# A minibinder for a bacterial AsnC/Lrp ligand-binding domain

The target was a bacterial transcription regulator AsnC/Lrp ligand binding domain-containing protein.

Target sequence: MKNLEAAGIIQGYSALVDQKACGFPITCLVRIRLANHAQDTVQAFEQKIAETDAVLDCYLMTGGADYELRVVARSLDDYEQLVRQTIQTLPGIASIETSFAYGVVKKSRILPVMAQKGA

Starting minibinder: GEVIVRLRAEYLVGGRILPHTTTFTYPDDLSERERAEQEAMVERFAEMMRRGALTFSEEVERRPN

Co-folded model of the target and the binder:
Amino acid sequence: MKNLEAAGIIQGYSALVDQKACGFPITCLVRIRLANHAQDTVQAFEQKIAETDAVLDCYLMTGGADYELRVVARSLDDYEQLVRQTIQTLPGIASIETSFAYGVVKKSRILPVMAQKGA
Amino acid sequence: GEVIVRLRAEYLVGGRILPHTTTFTYPDDLSERERAEQEAMVERFAEMMRRGALTFSEEVERRPN
């Protein structure tokens, strides 16, 4: 454990929690396109996303969207307010697509290398 | 099967038109209570999306198994 931390392989620790019990029953995937990819536009977007606690993941995407975010919220109102006040106000947002998760089949942060194989 | 509801709105933000599409997907074999909960969630979010929208539309698609 300490050797993996010193090497930067272990970047931190967190508990697995019941998201609903913690007051965040809403999960959605948000796909965002930027109107341009000028350095200032990208930096402003990525900095704002990094400051936004409700965004748990943000990936640069290949294909039709520039970014995909995993977002949690306390309610639909909370999410809509986030979109209007935080996301829509960023310079260079061209479009937003939101998909709400209906259910959770599997949620894991454990890498496959730790899994045991049969036989 | 699934029910797919797509809500589409356009907003005027900083002199630009910004589209926002929201998709709800849920199984078509939910209990009446579960389905009512999903439909209420969709309706509430649609109401919120309509506020301040230049345009708004809702599309429902039922996808078979």

No experiment stands behind these structures or binding outcomes; all are computed predictions.

## The binder's strands and loops

Round 1 tested T21F+T22I, under which binding was predicted to be severely impaired. Both positions lay in the binder's second strand, which paired with a strand of the target. F21 kept the backbone hydrogen bonds to target I96 and T98 and added contact with target E97. I22 still met target F100 but lost the threonine's contact with target T98, and binder H20 lost its hydrogen bond to that residue. The starting design remained the current lead.

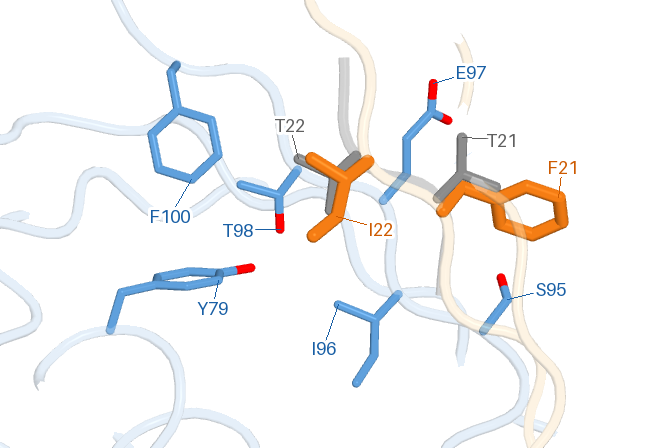
T21F+T22I near target I96, E97, T98 and F100, with old side chains in gray, new ones in orange and target residues in blue. These views use one predicted model apiece and draw its polar contacts as dashes; some don't hold up in repeat predictions, and the text doesn't count them.

In round 2, Y11H+L18S rendered the binder less potent in the prediction. H11, in the first strand, formed hydrogen bonds to target R84 and Q88, where tyrosine had only rested against R84. In the second strand, however, L18 had nestled among target Q88, I93 and I96, whereas the small, polar serine merely grazed Q88. The lost nonpolar contact may have outweighed the new bonds, and the pair was dropped.

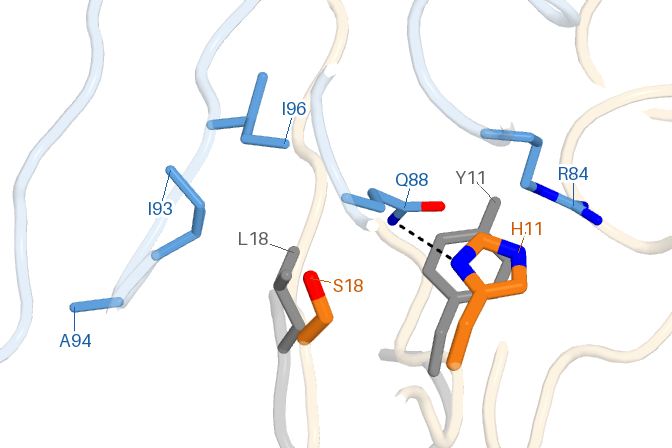
Y11H+L18S beside target R84, Q88, I93 and I96.

Round 3 brought L30Y+R51K, and predicted binding stayed put. Y30, in a loop, only brushed target Y102. The hydrogen bond from loop position 51 to target R84 used the binder's backbone, so lysine could make it just as arginine had. Neither mutation was kept.

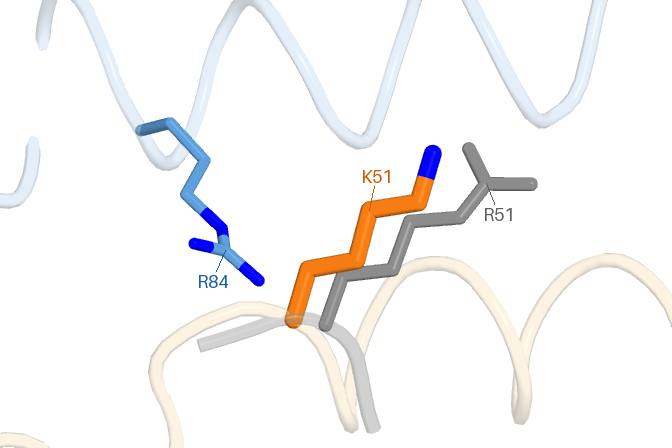
R51K beside target R84.

The round 4 variant, L18K, had far lower predicted affinity than the current lead. No reliable bound arrangement emerged, so its contacts could not be read. Leucine had lain against target I93 and I96, and a charged amine was probably a poor substitute on that nonpolar surface. L18 stayed.

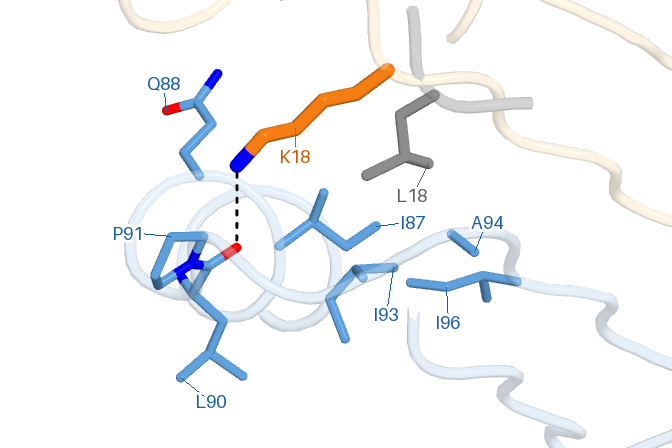
L18K among target Q88, I93, A94 and I96.

In round 5, V13M+P27G weakened the modelled interaction. The longer M13, in the first strand, settled against target Q88, which valine had only skimmed. At the end of the second strand, G27 gave up proline's contact with target Y102. Glycine also loosens a backbone that proline restrains, a possible further cost, and the pair was set aside.

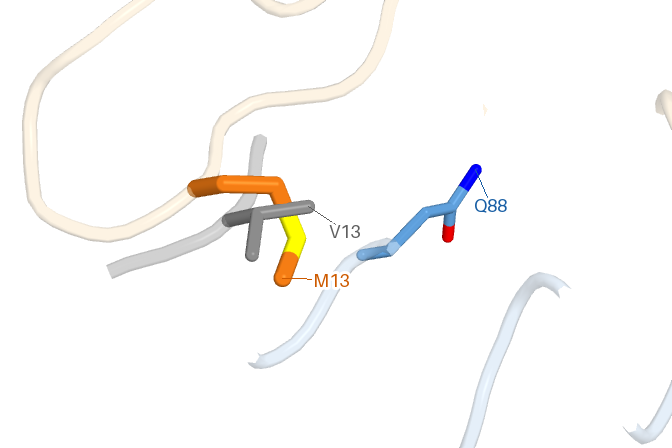
V13M beside target Q88.

## The helix and the adjoining strands

Round 6 introduced M48Y, and predicted binding deteriorated. From the binder's helix, M48 had lain across L76, D77 and E80 of a target helix. Tyrosine kept E80 and the backbone hydrogen bond to target R84, and also leaned on R84, but it left L76 and D77. The rigid ring seemed less suited to this surface than a flexible aliphatic chain, and it was not retained.

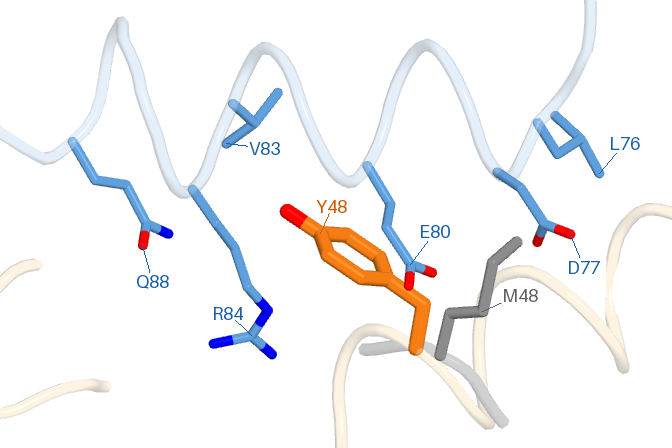
M48Y near target L76, D77, E80 and R84.

Under F24Q+Q38R, in round 7, binding was predicted to be impaired. Q24, in the second strand, still touched target F100, though a polar amide had replaced an aromatic partner. R38 reached from the helix to target Y102. Meanwhile binder T22 lost contact with F100, and binder T23 lost its backbone hydrogen bond there. The strand pairing may have frayed, and neither mutation went forward.

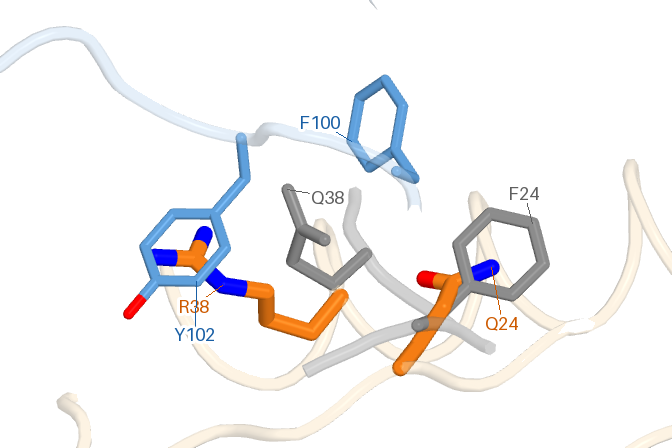
F24Q+Q38R beside target F100 and Y102.

In round 8, T22V rendered the binder less potent by computation and was discarded. Valine, nearly the same shape as threonine, kept the contacts with target T98 and F100, although binder F45 slipped away from target E80. The missing hydroxyl was the likely difference, but the contacts revealed no specific role for it.

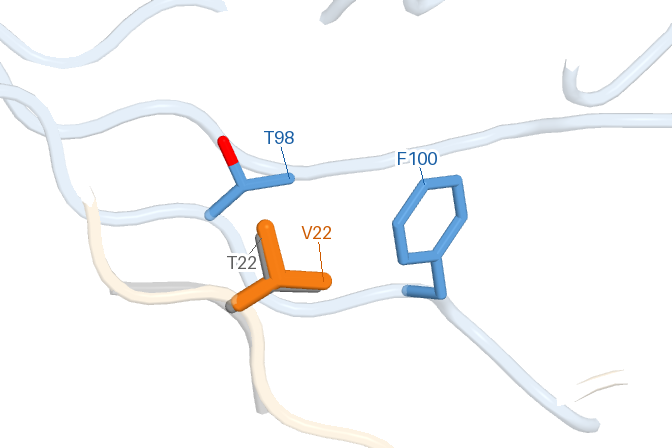
T22V beside target T98 and F100.

With F45P, in round 9, predicted binding went down. F45 had reached from the binder's helix to target L76, Y79, E80 and F100, spanning the target's helix and strand. Proline retained only L76, and the backbone bond between binder T23 and target F100 disappeared. Besides removing a broad ring, proline may have distorted the helix. F45 stayed.

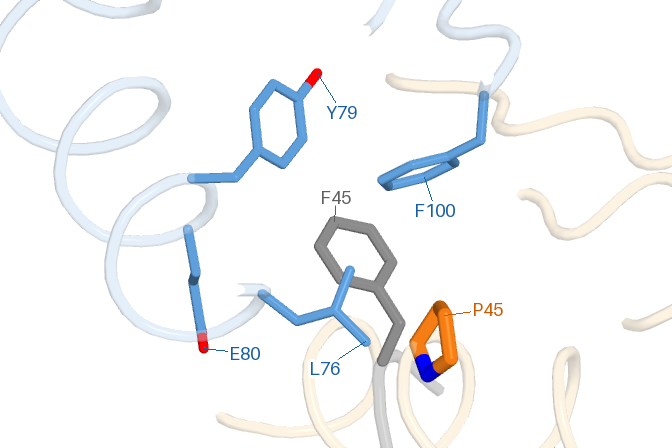
F45P facing target L76, Y79, E80 and F100.

The round 10 variant, R44E, showed higher predicted affinity than the current lead. Arginine at this helix position had made no lasting contact with the target, whereas glutamate lay against target L76. No salt bridge to the target appeared, so the gain may have come from the side chain's carbon stem fitting against the leucine. R44E was carried forward.

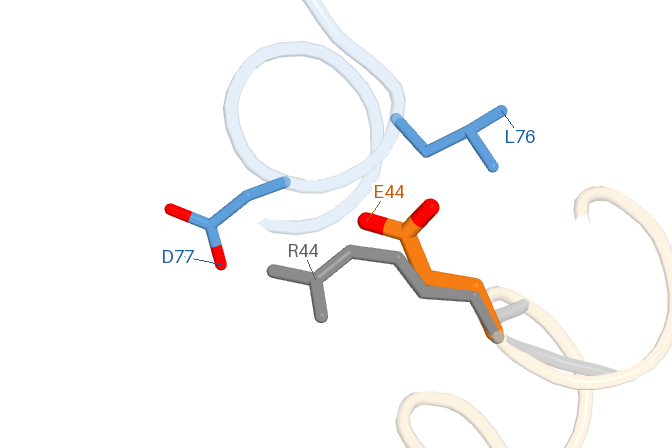
R44E near target L76 and D77.

In round 11, V13H+F45R weakened the computed interaction. H13 formed a hydrogen bond to the backbone of target Q88. R45 made a salt bridge with target E80 and kept target Y79 and F100, but lost target L76. The new polar bonds apparently did not compensate for the phenyl ring, although the two mutations' effects could not be separated. Both were dropped.

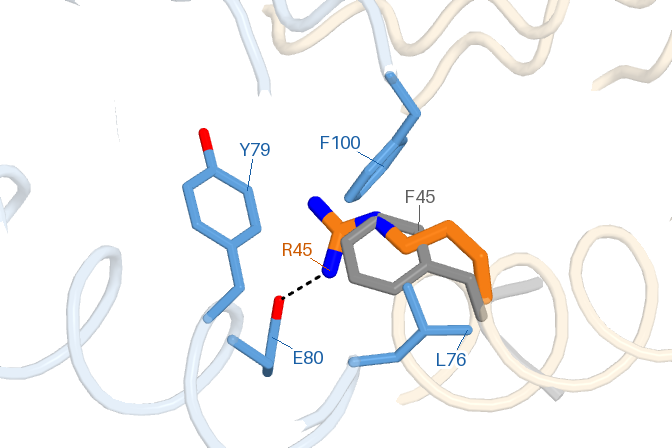
F45R facing target L76, Y79, E80 and F100.

## Along the paired strand

Round 12 tried T22L, and predicted binding deteriorated sharply. Leucine still touched target T98 and F100, but binder H20 traded its hydrogen bond to target T98 for one to Q88, and binder M41 and E44 both left target L76. The larger side chain seemed to disturb the seating of strand and helix alike. Threonine stayed, every variant with a nonpolar replacement having fared worse.

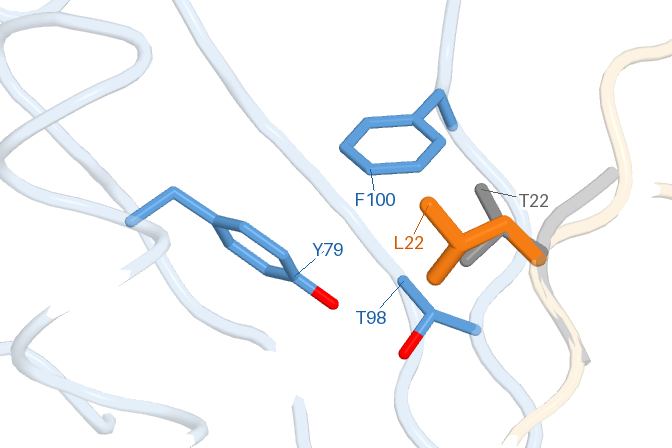
T22L near target Y79, T98 and F100.

Under T23V, in round 13, binding was predicted to be preserved. Position 23 held target T98 and F100 through backbone hydrogen bonds, which valine made equally well. The same exchange that had been costly at position 22 was thus tolerated next door, consistent with a strand's side chains pointing in alternate directions. It was not adopted.

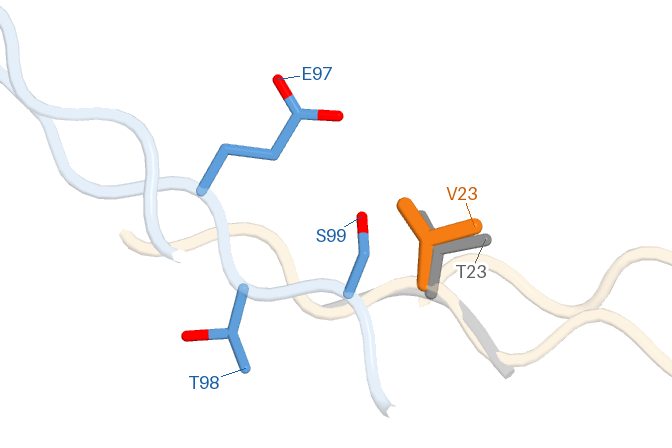
T23V alongside target E97, T98 and S99.

In round 14, F24M+Y26V left the binder neither more nor less potent in the model. M24 maintained a nonpolar contact with target F100, while V26 relinquished the tyrosine's contact with target Y102. This end of the strand appeared to allow some variation, and the current lead was unchanged.

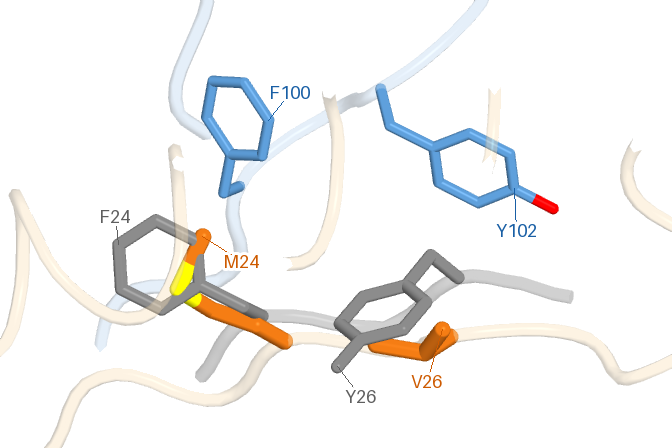
F24M+Y26V beside target F100 and Y102.

With H20R, in round 15, predicted binding went up. Histidine had rested against target V83 and I96 and formed a hydrogen bond to target T98. Arginine gave up that bond but kept the nonpolar contacts, adding a salt bridge to target E80 and a hydrogen bond to target Q88. Its long stem and charged tip probably suited this mixed surface well enough to offset the nearby positive charge of target R84. H20R joined R44E in the current lead.

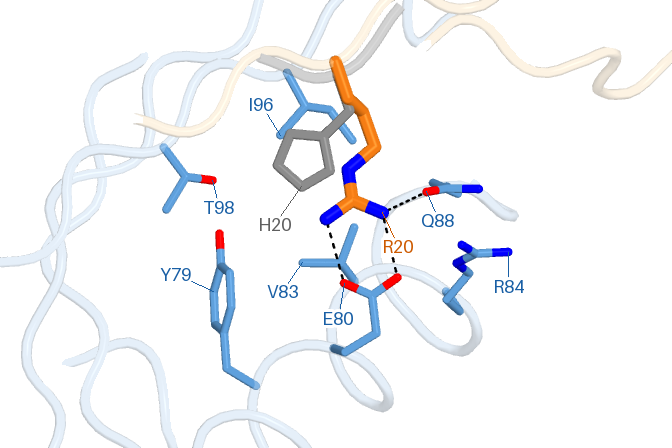
H20R among target E80, V83, R84, Q88, I96 and T98.

The round 16 variant, R16L+R51Y, had a predicted affinity similar to the current lead's. L16, early in the second strand, lost arginine's hydrogen bond to the backbone of target I93, with no evident net cost. Y51 preserved its own backbone bond to target R84, again suggesting that this side chain mattered little. The pair was not kept.

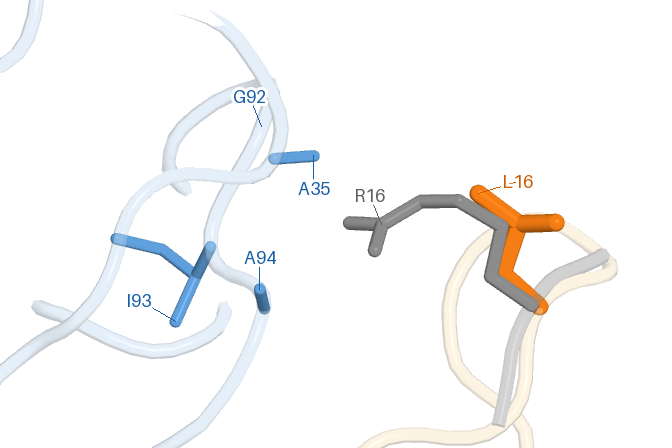
R16L near target G92, I93 and A94.

## The helix face and the sheet beside it

In round 17, T23M+M48L strengthened the predicted interaction. M23 kept the backbone bonds to target T98 and F100. L48 covered target L76, D77 and E80 as methionine had, and retained the backbone bond to target R84. The unchanged contacts did not explain the gain, and neither mutation could be credited alone. Both were carried forward.

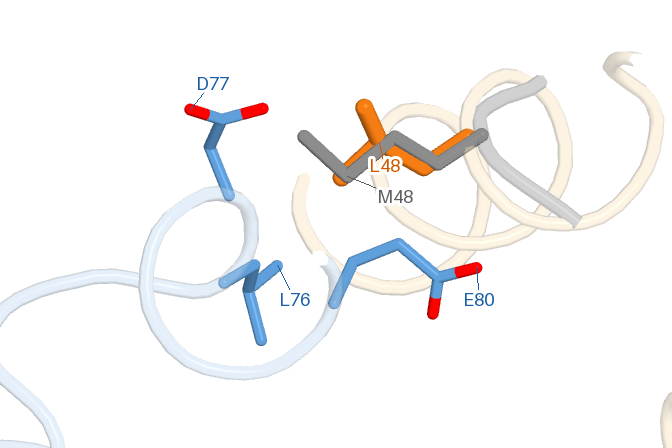
M48L against target L76, D77 and E80.

Round 18 tested F45H, and relative to the current lead, predicted binding deteriorated. The smaller, more polar ring still met target Y79 and F100 but no longer touched L76 or E80. Like proline and arginine, histidine covered only part of the surface that phenylalanine had spanned, which probably explained the loss. F45 was retained.

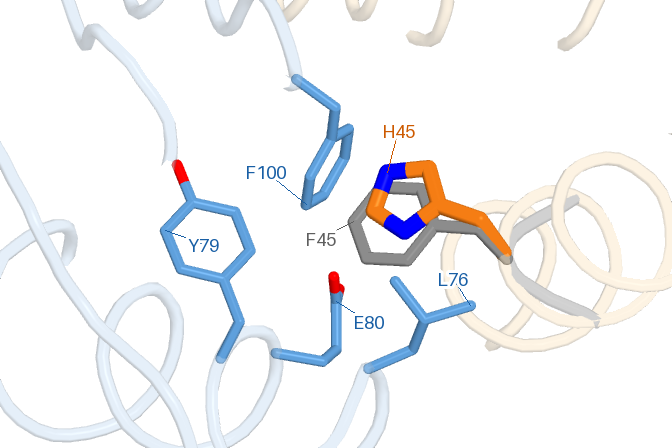
F45H facing target L76, Y79, E80 and F100.

## The whole interface

The best design overall came from round 17 and carried H20R+T23M+R44E+M48L. Its modelled interface was confident, and it was predicted to bind far better than the starting design.

Final minibinder: GEVIVRLRAEYLVGGRILPRTTMFTYPDDLSERERAEQEAMVEEFAELMRRGALTFSEEVERRPN

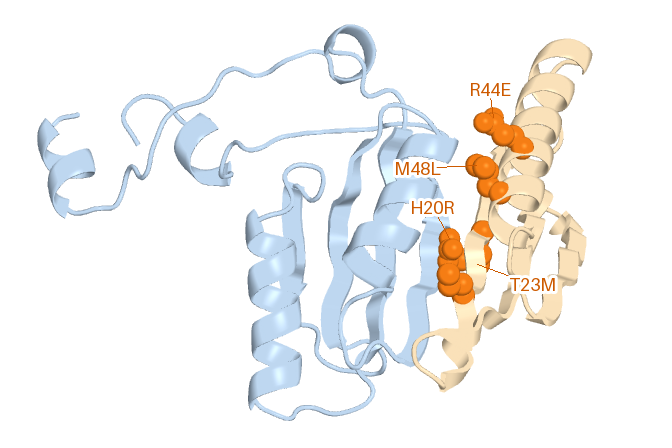
The final complex, with the target in pale blue, the binder in pale orange and side chains that differ from the start as orange spheres.

The predictions favored a binder that paired a strand with target I96, T98 and F100, through the backbone of binder positions 19, 21 and 23, and laid a helix against target L76, Y79 and E80. Along the strand, they favored leucine at 18 beside target I93, arginine at 20 reaching target E80 and Q88, and threonine at 22 against target T98 and F100. Position 24 appeared to prefer a nonpolar side chain. On the helix, they favored phenylalanine at 45, glutamate over arginine at 44, and an aliphatic chain at 48. Backbone-bonded positions 23 and 51 accepted varied side chains.

The changes to avoid, on these predictions, were a charged or small polar residue at 18, a nonpolar replacement at 22, tyrosine at 48, and anything at 45 that covered less of the target than phenylalanine.